# Design review: a minibinder for a UPF0261 domain-containing protein

The binder covers a surface that runs along a strand near the N-terminus of the target, a UPF0261 domain-containing protein from Pseudomonadota. This strand offers backbone hydrogen bonds, a neighbouring helix offers hydrophobic side chains, and the loops and strands beyond it mix polar and nonpolar groups. Nothing here is measured in a lab: every structure and outcome is a computational prediction.

Target sequence: MLAGALDLTTTEVCDLLFDGVLACGPERFDAIAHSQIPYVGSCGALDMVNFGSPATIPVKYADRLFYEHNAQVTLMRTTEQENIEMARWIGEKLNRCEGEVRFLIPEGGFSALDAPGQPFWDEKALQAFIHTLQETVIQTDKRRLVHYPFNINDPQFAQAAVENFKEIAKSPSH

Starting binder, 64 residues: MEERYVLVRVNPRILSNGKGLTIELTEDGELTLTPDEDEPEVKAINAVSVEKKPNGTVDVRFRI

A model of the two together, with the target as the first chain:
């Protein structure tokens, strides 16, 4: 039974929506909504869909931007429209959560590949996610989006994640 | 008796630029994430399990 979660790499949502190999079930956030546990989430690796070897990639994606991490892992950059879809999907799930929830947004990018000068950097896709999430999530005293100017990969972001988790894990003494 | 867990899900390629990350549940019951260039990927202190996925994502569970 989960009593709290620090869930920084949510790429399973990309894979669910876009046929990646690490897909979660459609119930991914429902346990958080049900249990009302302290939850800190973030956008780690939402810039990519995970596939196996190149031969296993669905034909419909033949013309997309890929990065071969190794012989068994090929990553596909998510598009602007896919980022809108993900942000809406995640945001609607977050709106069902009534416990202490913070979703941390690294405005400097969602992975090491998703930074200026790196293969997956796509500012339009990044901003589409951020803008759509801001429009979708109904923020409250307990449900918050928290923006940082860092890449998710920066040490300052890891510090922020832990500090946010400490704050909400101590709060629910009511 | 129900077992209760805290889950930490991170990817060192994502969160620490491939540098090491020490994840610890302290004796006070507080969670810490500390960058550590001397570690190869993830070091988990007082964890009950560490699961590494093919894409480098690591699930660390702590019993509380």
């Amino acid at each position: 039974m989960l009593a709290g979660a620090l869930d920084l790499t949510t790429t399973e949502v990309c894979d669910l929506l876009f046929d990646g190999v690490l897909a979660c079930g459609p119930e991914r956030f429902d346990a958080i909504a049900h249990s009302q546990i302290p939850y800190v989430g973030s956008c780690g690796a939402l810039d990519m869909v995970n596939f196996g070897s190149p031969a296993t990639i669905p034909v419909k994606y033949a013309d997309r931007l890929f990065y071969e991490h190794n012989a068994q892992v090929t990553l596909m950059r998510t598009t602007e429209q896919e980022n809108i879809e993900m942000a809406r999907w995640i945001g609607e799930k977050l709106n069902r959560c009534e416990g202490e929830v913070r979703f941390l947004i690294p405005e400097g990018g969602f992975s090491a590949l998703d930074a200026p000068g790196q293969p997956f950097w796509d500012e339009k896709a990044l901003q589409a996610f951020i803008h759509t999430l801001q429009e979708t999530v109904i923020q409250t005293d307990k449900r918050r989006l928290v923006h940082y100017p860092f890449n998710i990969n920066d040490p300052q972001f890891a510090q922020a994640a832990v500090e946010n988790f400490k704050e909400i894990a101590k709060s629910p003494s009511h | 008796m129900e077992e209760r867990y805290v889950l930490v899900r991170v990817n060192p390629r994502i969160l620490s630029n491939g540098k090491g990350l020490t994840i610890e549940l302290t004796e006070d019951g507080e969670l810490t994430l500390t960058p550590d260039e001397d570690e190869p990927e993830v070091k988990a202190i007082n964890a009950v399990s560490v699961e590494k996925k093919p894409n480098g994502t690591v699930d660390v569970r702590f019993r509380i």

At the start, the binder's first strand pairs with the target's backbone through Y5, L7 and R9. Binder V6, L31 and L33 meet the helix bearing target V162 and F165, while the binder loop containing R13 and I14 reaches target H69, G44 and A45. Every change is to the binder, and each candidate is compared with the baseline, the best design so far.

## 1. Y5->L + N17->T + L33->H

With Y5->L, N17->T and L33->H together, predicted binding is essentially unchanged. Binder L5 keeps the strand's backbone hydrogen bond to target A3 but loses the one to M1. In the binder's loop, T17 gives up asparagine's hydrogen bond involving target N153 and only grazes H69. H33, in the third strand, trades target L6 and V162 for L8 and A158.

The binder also repositions, bringing its R13 against target M48 and L75, so gains may offset losses. The starting design remains the baseline.

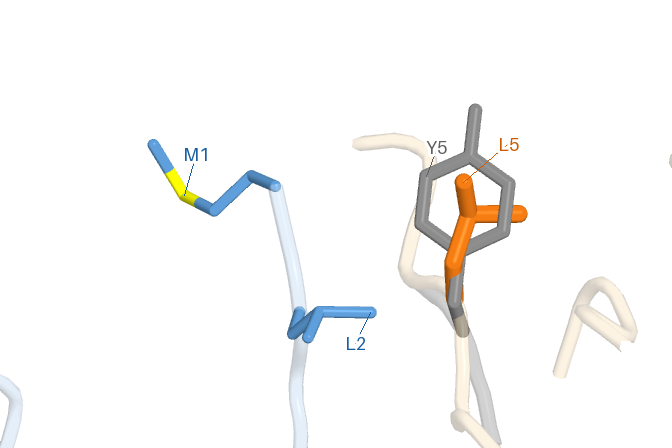
Y5->L near target M1 and L2, with the old binder overlaid on the new pose, the old side chain gray, the new one orange and target residues blue. Each close-up shows one of several predicted models, with close polar atoms joined by dashes; the discussion ignores those that don't recur across predictions.

## 2. R13->Q

The R13->Q candidate ranks about level with the baseline. Arginine in this binder loop rests against target H69, whereas the shorter, neutral glutamine only brushes H69, A112 and N153. That arginine contact appears to contribute little in this pose. The change is not kept.

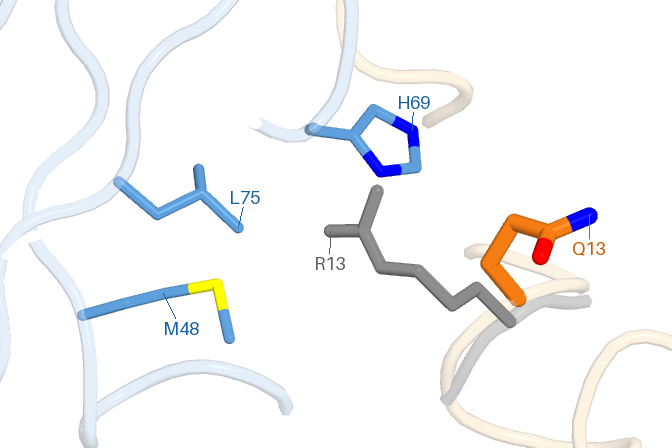
R13->Q with target M48, H69 and L75.

## 3. E2->F + V10->M + R13->K

Combining E2->F, V10->M and R13->K is predicted to diminish binding. Near the binder's N-terminus, F2 loses glutamate's contact with target M1. V10 in the first strand sits against target L8, but the longer, more flexible methionine only skims T9. K13 keeps the positive charge yet makes only faint contact with target H69.

All three positions loosen, so the loss cannot be assigned to one of them. The baseline stands.

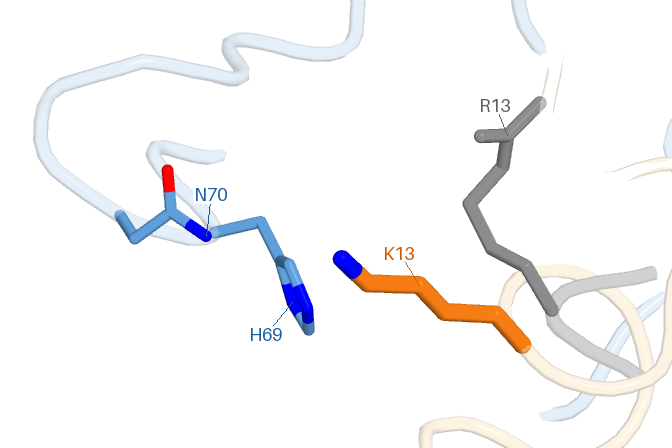
R13->K near target H69 and N70, with the old binder overlaid on the new pose.

## 4. E3->D + L7->Y + V10->L

Predicted binding is reduced by E3->D, L7->Y and V10->L, and the candidate is dropped. In the baseline, binder E3 forms a backbone hydrogen bond with target M1, L7 touches L2 and pairs with G4 and L6, and V10 meets L8.

The candidate cannot be placed reliably on the target, so its contacts are unknown. Larger side chains at 7 and 10 might crowd the paired strands, but neither is tested alone.

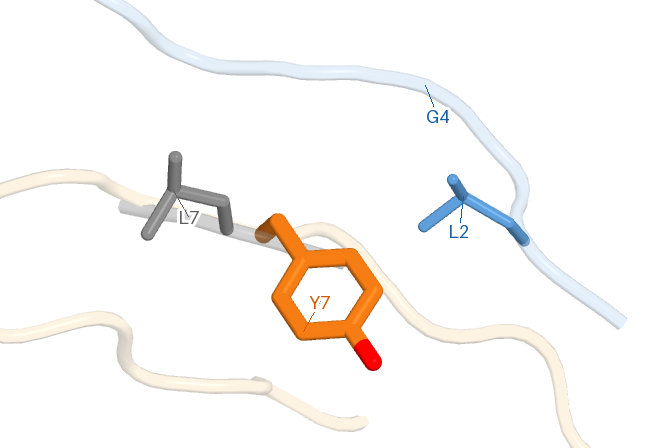
L7->Y with target L2 and G4.

## 5. I14->E

I14->E leaves predicted binding about where it was. Isoleucine in the binder's loop lies against target G44 and A45, while glutamate lies against A45 and S111. The site seems to tolerate a charge, perhaps because glutamate's methylene groups preserve some packing. The baseline keeps I14.

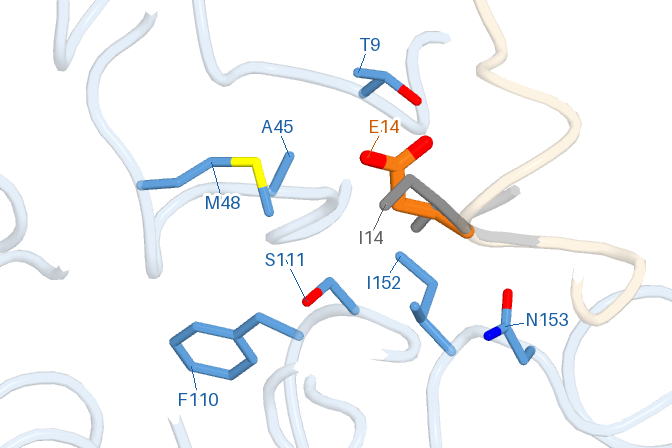
I14->E among target T9, A45, M48, F110, S111, I152 and N153.

## 6. P35->E

P35->E is predicted to boost binding and becomes the baseline. Proline in the binder's third strand only grazes target P155, and glutamate has no lasting target contact, so the effect looks indirect. Removing proline frees the backbone and restores an amide hydrogen, which may let the binder settle differently.

Binder L7 gains target A5, and R13 gains M48 and L75, while L33 loosens from L6 and V162. The same gains appear in candidate 1 without improvement, so they may not be the whole explanation.

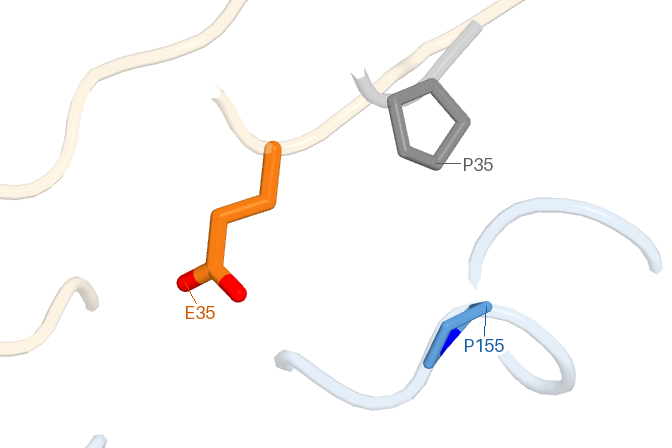
P35->E beside target P155.

## 7. R13->Q

On this baseline, R13->Q ranks far worse and is discarded. Binder R13 now lies along target M48, H69 and L75 and hydrogen-bonds to N50. Glutamine retains only a glancing contact with H69, and the neighbouring binder I14 loses its backbone bond to target A112 and its contact with I152. A new salt bridge between binder R9 and target E12 does not compensate.

Arginine's long chain and hydrogen-bonding tip appear to suit this mixed patch. The same change is neutral in candidate 2, probably because arginine has fewer contacts to lose there.

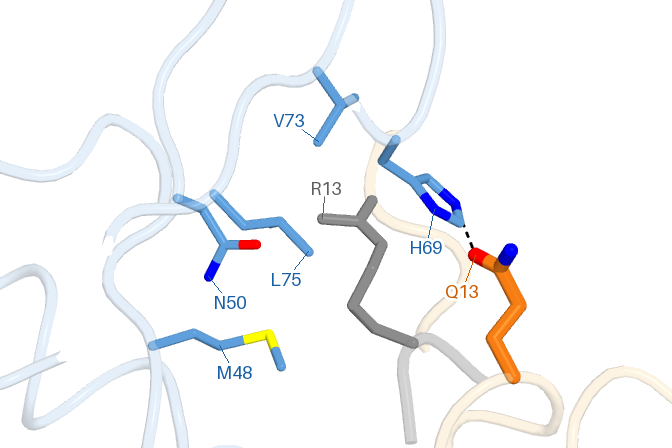
R13->Q with target M48, N50, H69, V73 and L75.

## 8. L33->Y

Predicted binding falls sharply with L33->Y, so leucine stays. From the binder's third strand, L33 lightly touches target L6, L8, A158 and V162. With tyrosine, no dependable bound arrangement emerges.

A large ring may not fit this hydrophobic space between the target's strand and helix. The smaller histidine is tolerated in candidate 1, though with other changes and on an earlier baseline.

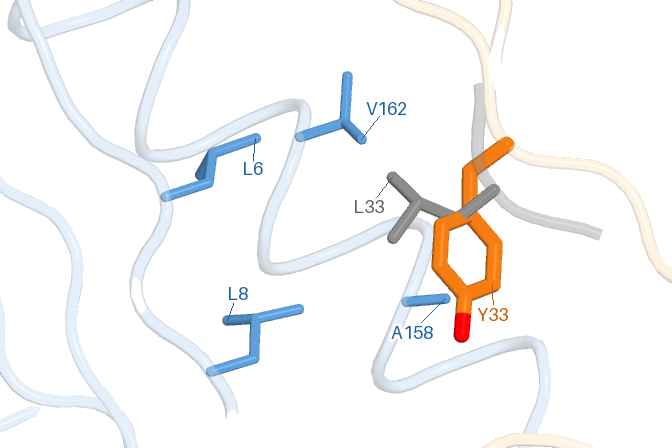
L33->Y with target L6, L8, A158 and V162.

## 9. E2->A

E2->A makes no appreciable difference to predicted binding. Binder E2 has only a marginal contact with target M1 by now, and alanine has no persistent one. This terminal side chain appears dispensable, but the change is not carried forward.

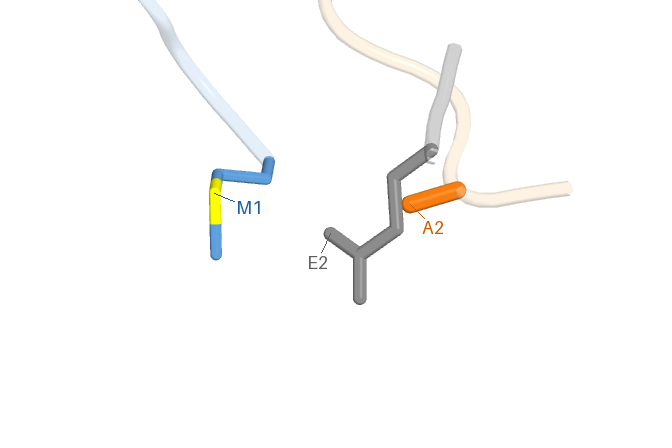
E2->A beside target M1.

## 10. S16->L

Predicted binding is improved by S16->L, which joins the baseline. Serine in the binder's loop scarcely reaches target A112, whereas leucine nestles against both A112 and L113. Covering these nonpolar loop residues with a larger hydrophobic side chain plausibly explains the gain, even though binder N11 loses its packing against target T9.

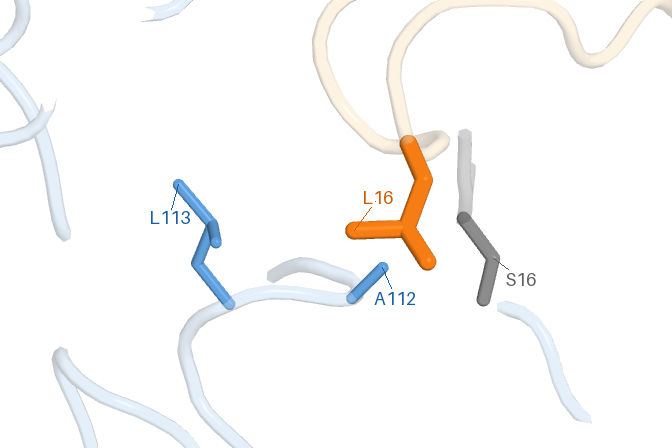
S16->L with target A112 and L113.

## 11. R13->Q + N17->E + E27->D

Together, R13->Q, N17->E and E27->D are predicted to diminish binding greatly. Binder Q13 holds none of arginine's contacts with target M48, N50, H69 and L75, and E17 loses asparagine's contact with H69. Loop position 27 engages the target with neither side chain.

The binder moves, and its I14 leaves target T9 and G44. Loss of the arginine is the likeliest cause, given candidate 7. None of the changes is kept.

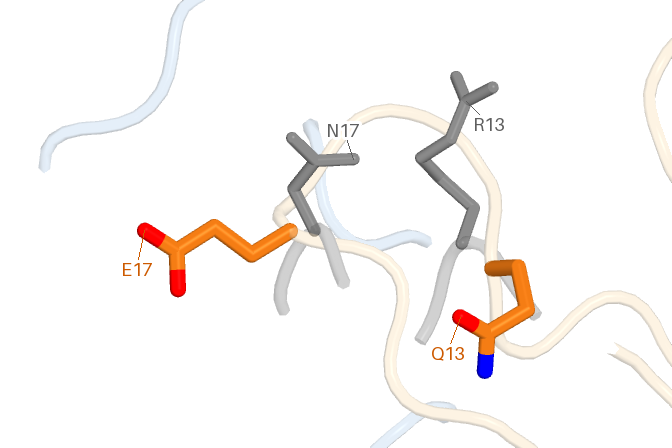
R13->Q and N17->E, with the old binder overlaid on the new pose and no target residue near enough to draw.

## 12. R13->Q + I23->L + E37->K

The candidate carrying R13->Q, I23->L and E37->K ranks far below the baseline and is set aside. Binder position 23, in the second strand, and position 37, in a loop, have no stable target contact before or after. Q13 again gives up the patch around target H69, and binder I14 loses T9 and its backbone bond to A112. The contacts point to position 13, though the other changes could contribute.

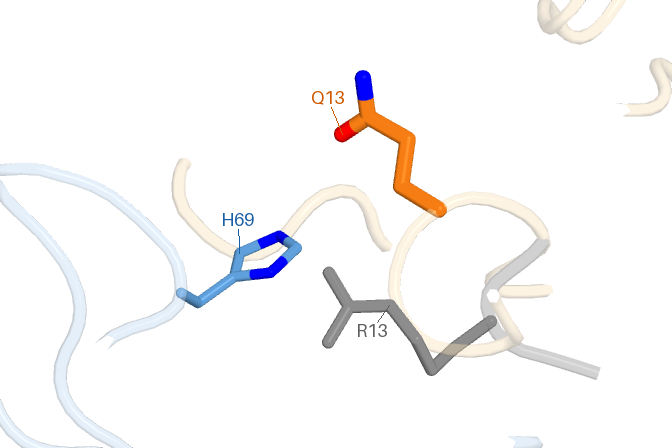
R13->Q near target H69, with the old binder overlaid on the new pose.

## 13. R13->Q

R13->Q alone greatly reduces predicted binding on the baseline containing L16, so arginine stays. Glutamine loses target M48, N50, H69 and L75, while binder I14 lets go of T9, A112 and I152.

This one change is enough to produce a drop like those of candidates 11 and 12, which therefore say little about their other changes. R13 seems to hold its loop in place as well as making its own contacts.

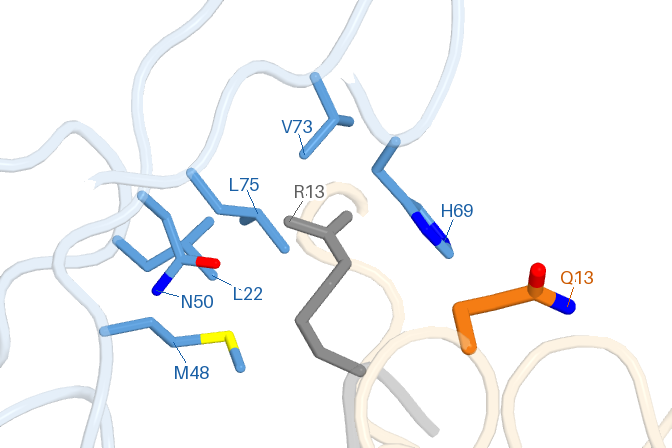
R13->Q with target L22, M48, N50, H69, V73 and L75.

## 14. N17->E + I23->L + G29->M

With N17->E, I23->L and G29->M, predicted binding is improved, and all three enter the baseline. Where binder N17 only leans on target H69, the longer glutamate contacts and hydrogen-bonds to both H69 and N70. In the binder's third strand, M29 reaches target F165 and K166, supplying nonpolar surface that glycine lacks. L23, like isoleucine, has no regular target contact.

Binder I14 also gains contact with target N153, while the salt bridge from binder E30 to target K166 disappears. E17 and M29 are both plausible contributors, but neither is isolated. E17 has no lasting contact in candidate 11, suggesting that it needs R13 to position the loop.

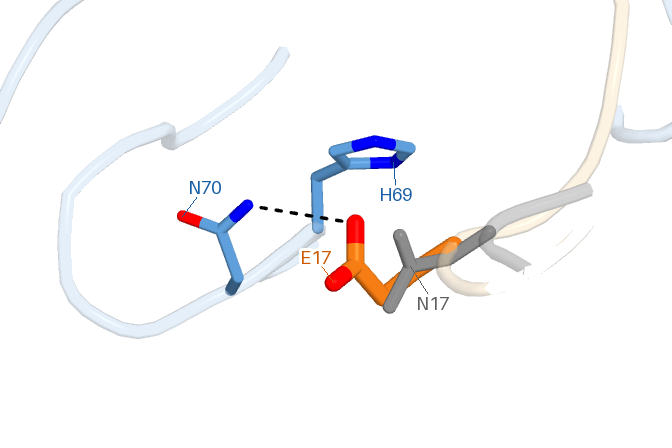
N17->E with target H69 and N70.

## 15. E39->R

E39->R ranks far worse, and the baseline is retained. Neither side chain at this binder loop position has a steady contact with the target. Elsewhere, binder R13 loses target L75, I14 loses N153, and E17 no longer rests against N70. The charge reversal may disturb the binder's own structure, but the contacts do not explain so large a drop.

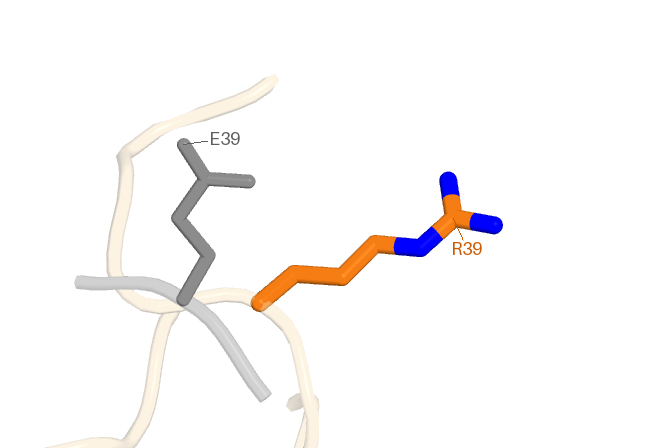
E39->R, with no target residue near enough to draw.

## 16. E24->Q

Predicted binding is effectively unchanged by E24->Q, which is not adopted. Position 24, in the binder's second strand, does not engage the target in either form, so its charge seems to matter little. Contact with target M1 merely passes from binder Y5 to E2.

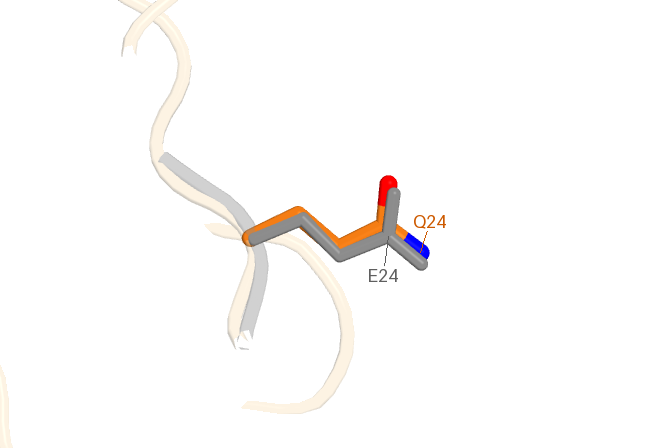
E24->Q, with no target residue near enough to draw.

## The final design

The best design is candidate 14, carrying S16->L + N17->E + I23->L + G29->M + P35->E. It ranks far better than the start, and its interface is predicted with confidence.

Final binder: MEERYVLVRVNPRILLEGKGLTLELTEDMELTLTEDEDEPEVKAINAVSVEKKPNGTVDVRFRI

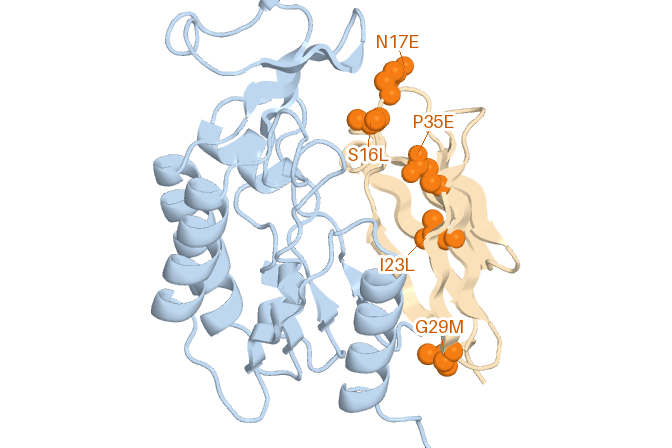
The whole final complex, with the target pale blue, the binder pale orange and side chains that differ from the start as orange spheres.

## What this target wants

The predictions favor a binder strand that pairs, through positions 5, 7 and 9, with the backbone of target M1 to L8. Beside it, hydrophobic binder residues V6, M29 and L31 cover the target helix around V162 and F165.

In the binder's loop, they favor arginine at 13 to span target M48, N50, H69 and L75, and leucine at 16 for A112 and L113. Glutamate at 17 offers hydrogen bonds to target H69 and N70, although its separate benefit is untested. Binder I14 makes broad contact, yet glutamate is tolerated there in the starting design. At 35, glutamate is preferred to proline.

The predictions argue against glutamine at 13 once arginine is seated, tyrosine at 33 and arginine at 39. Enlarging the strand residues at 7 and 10 also looks risky, though that evidence comes only from combined changes.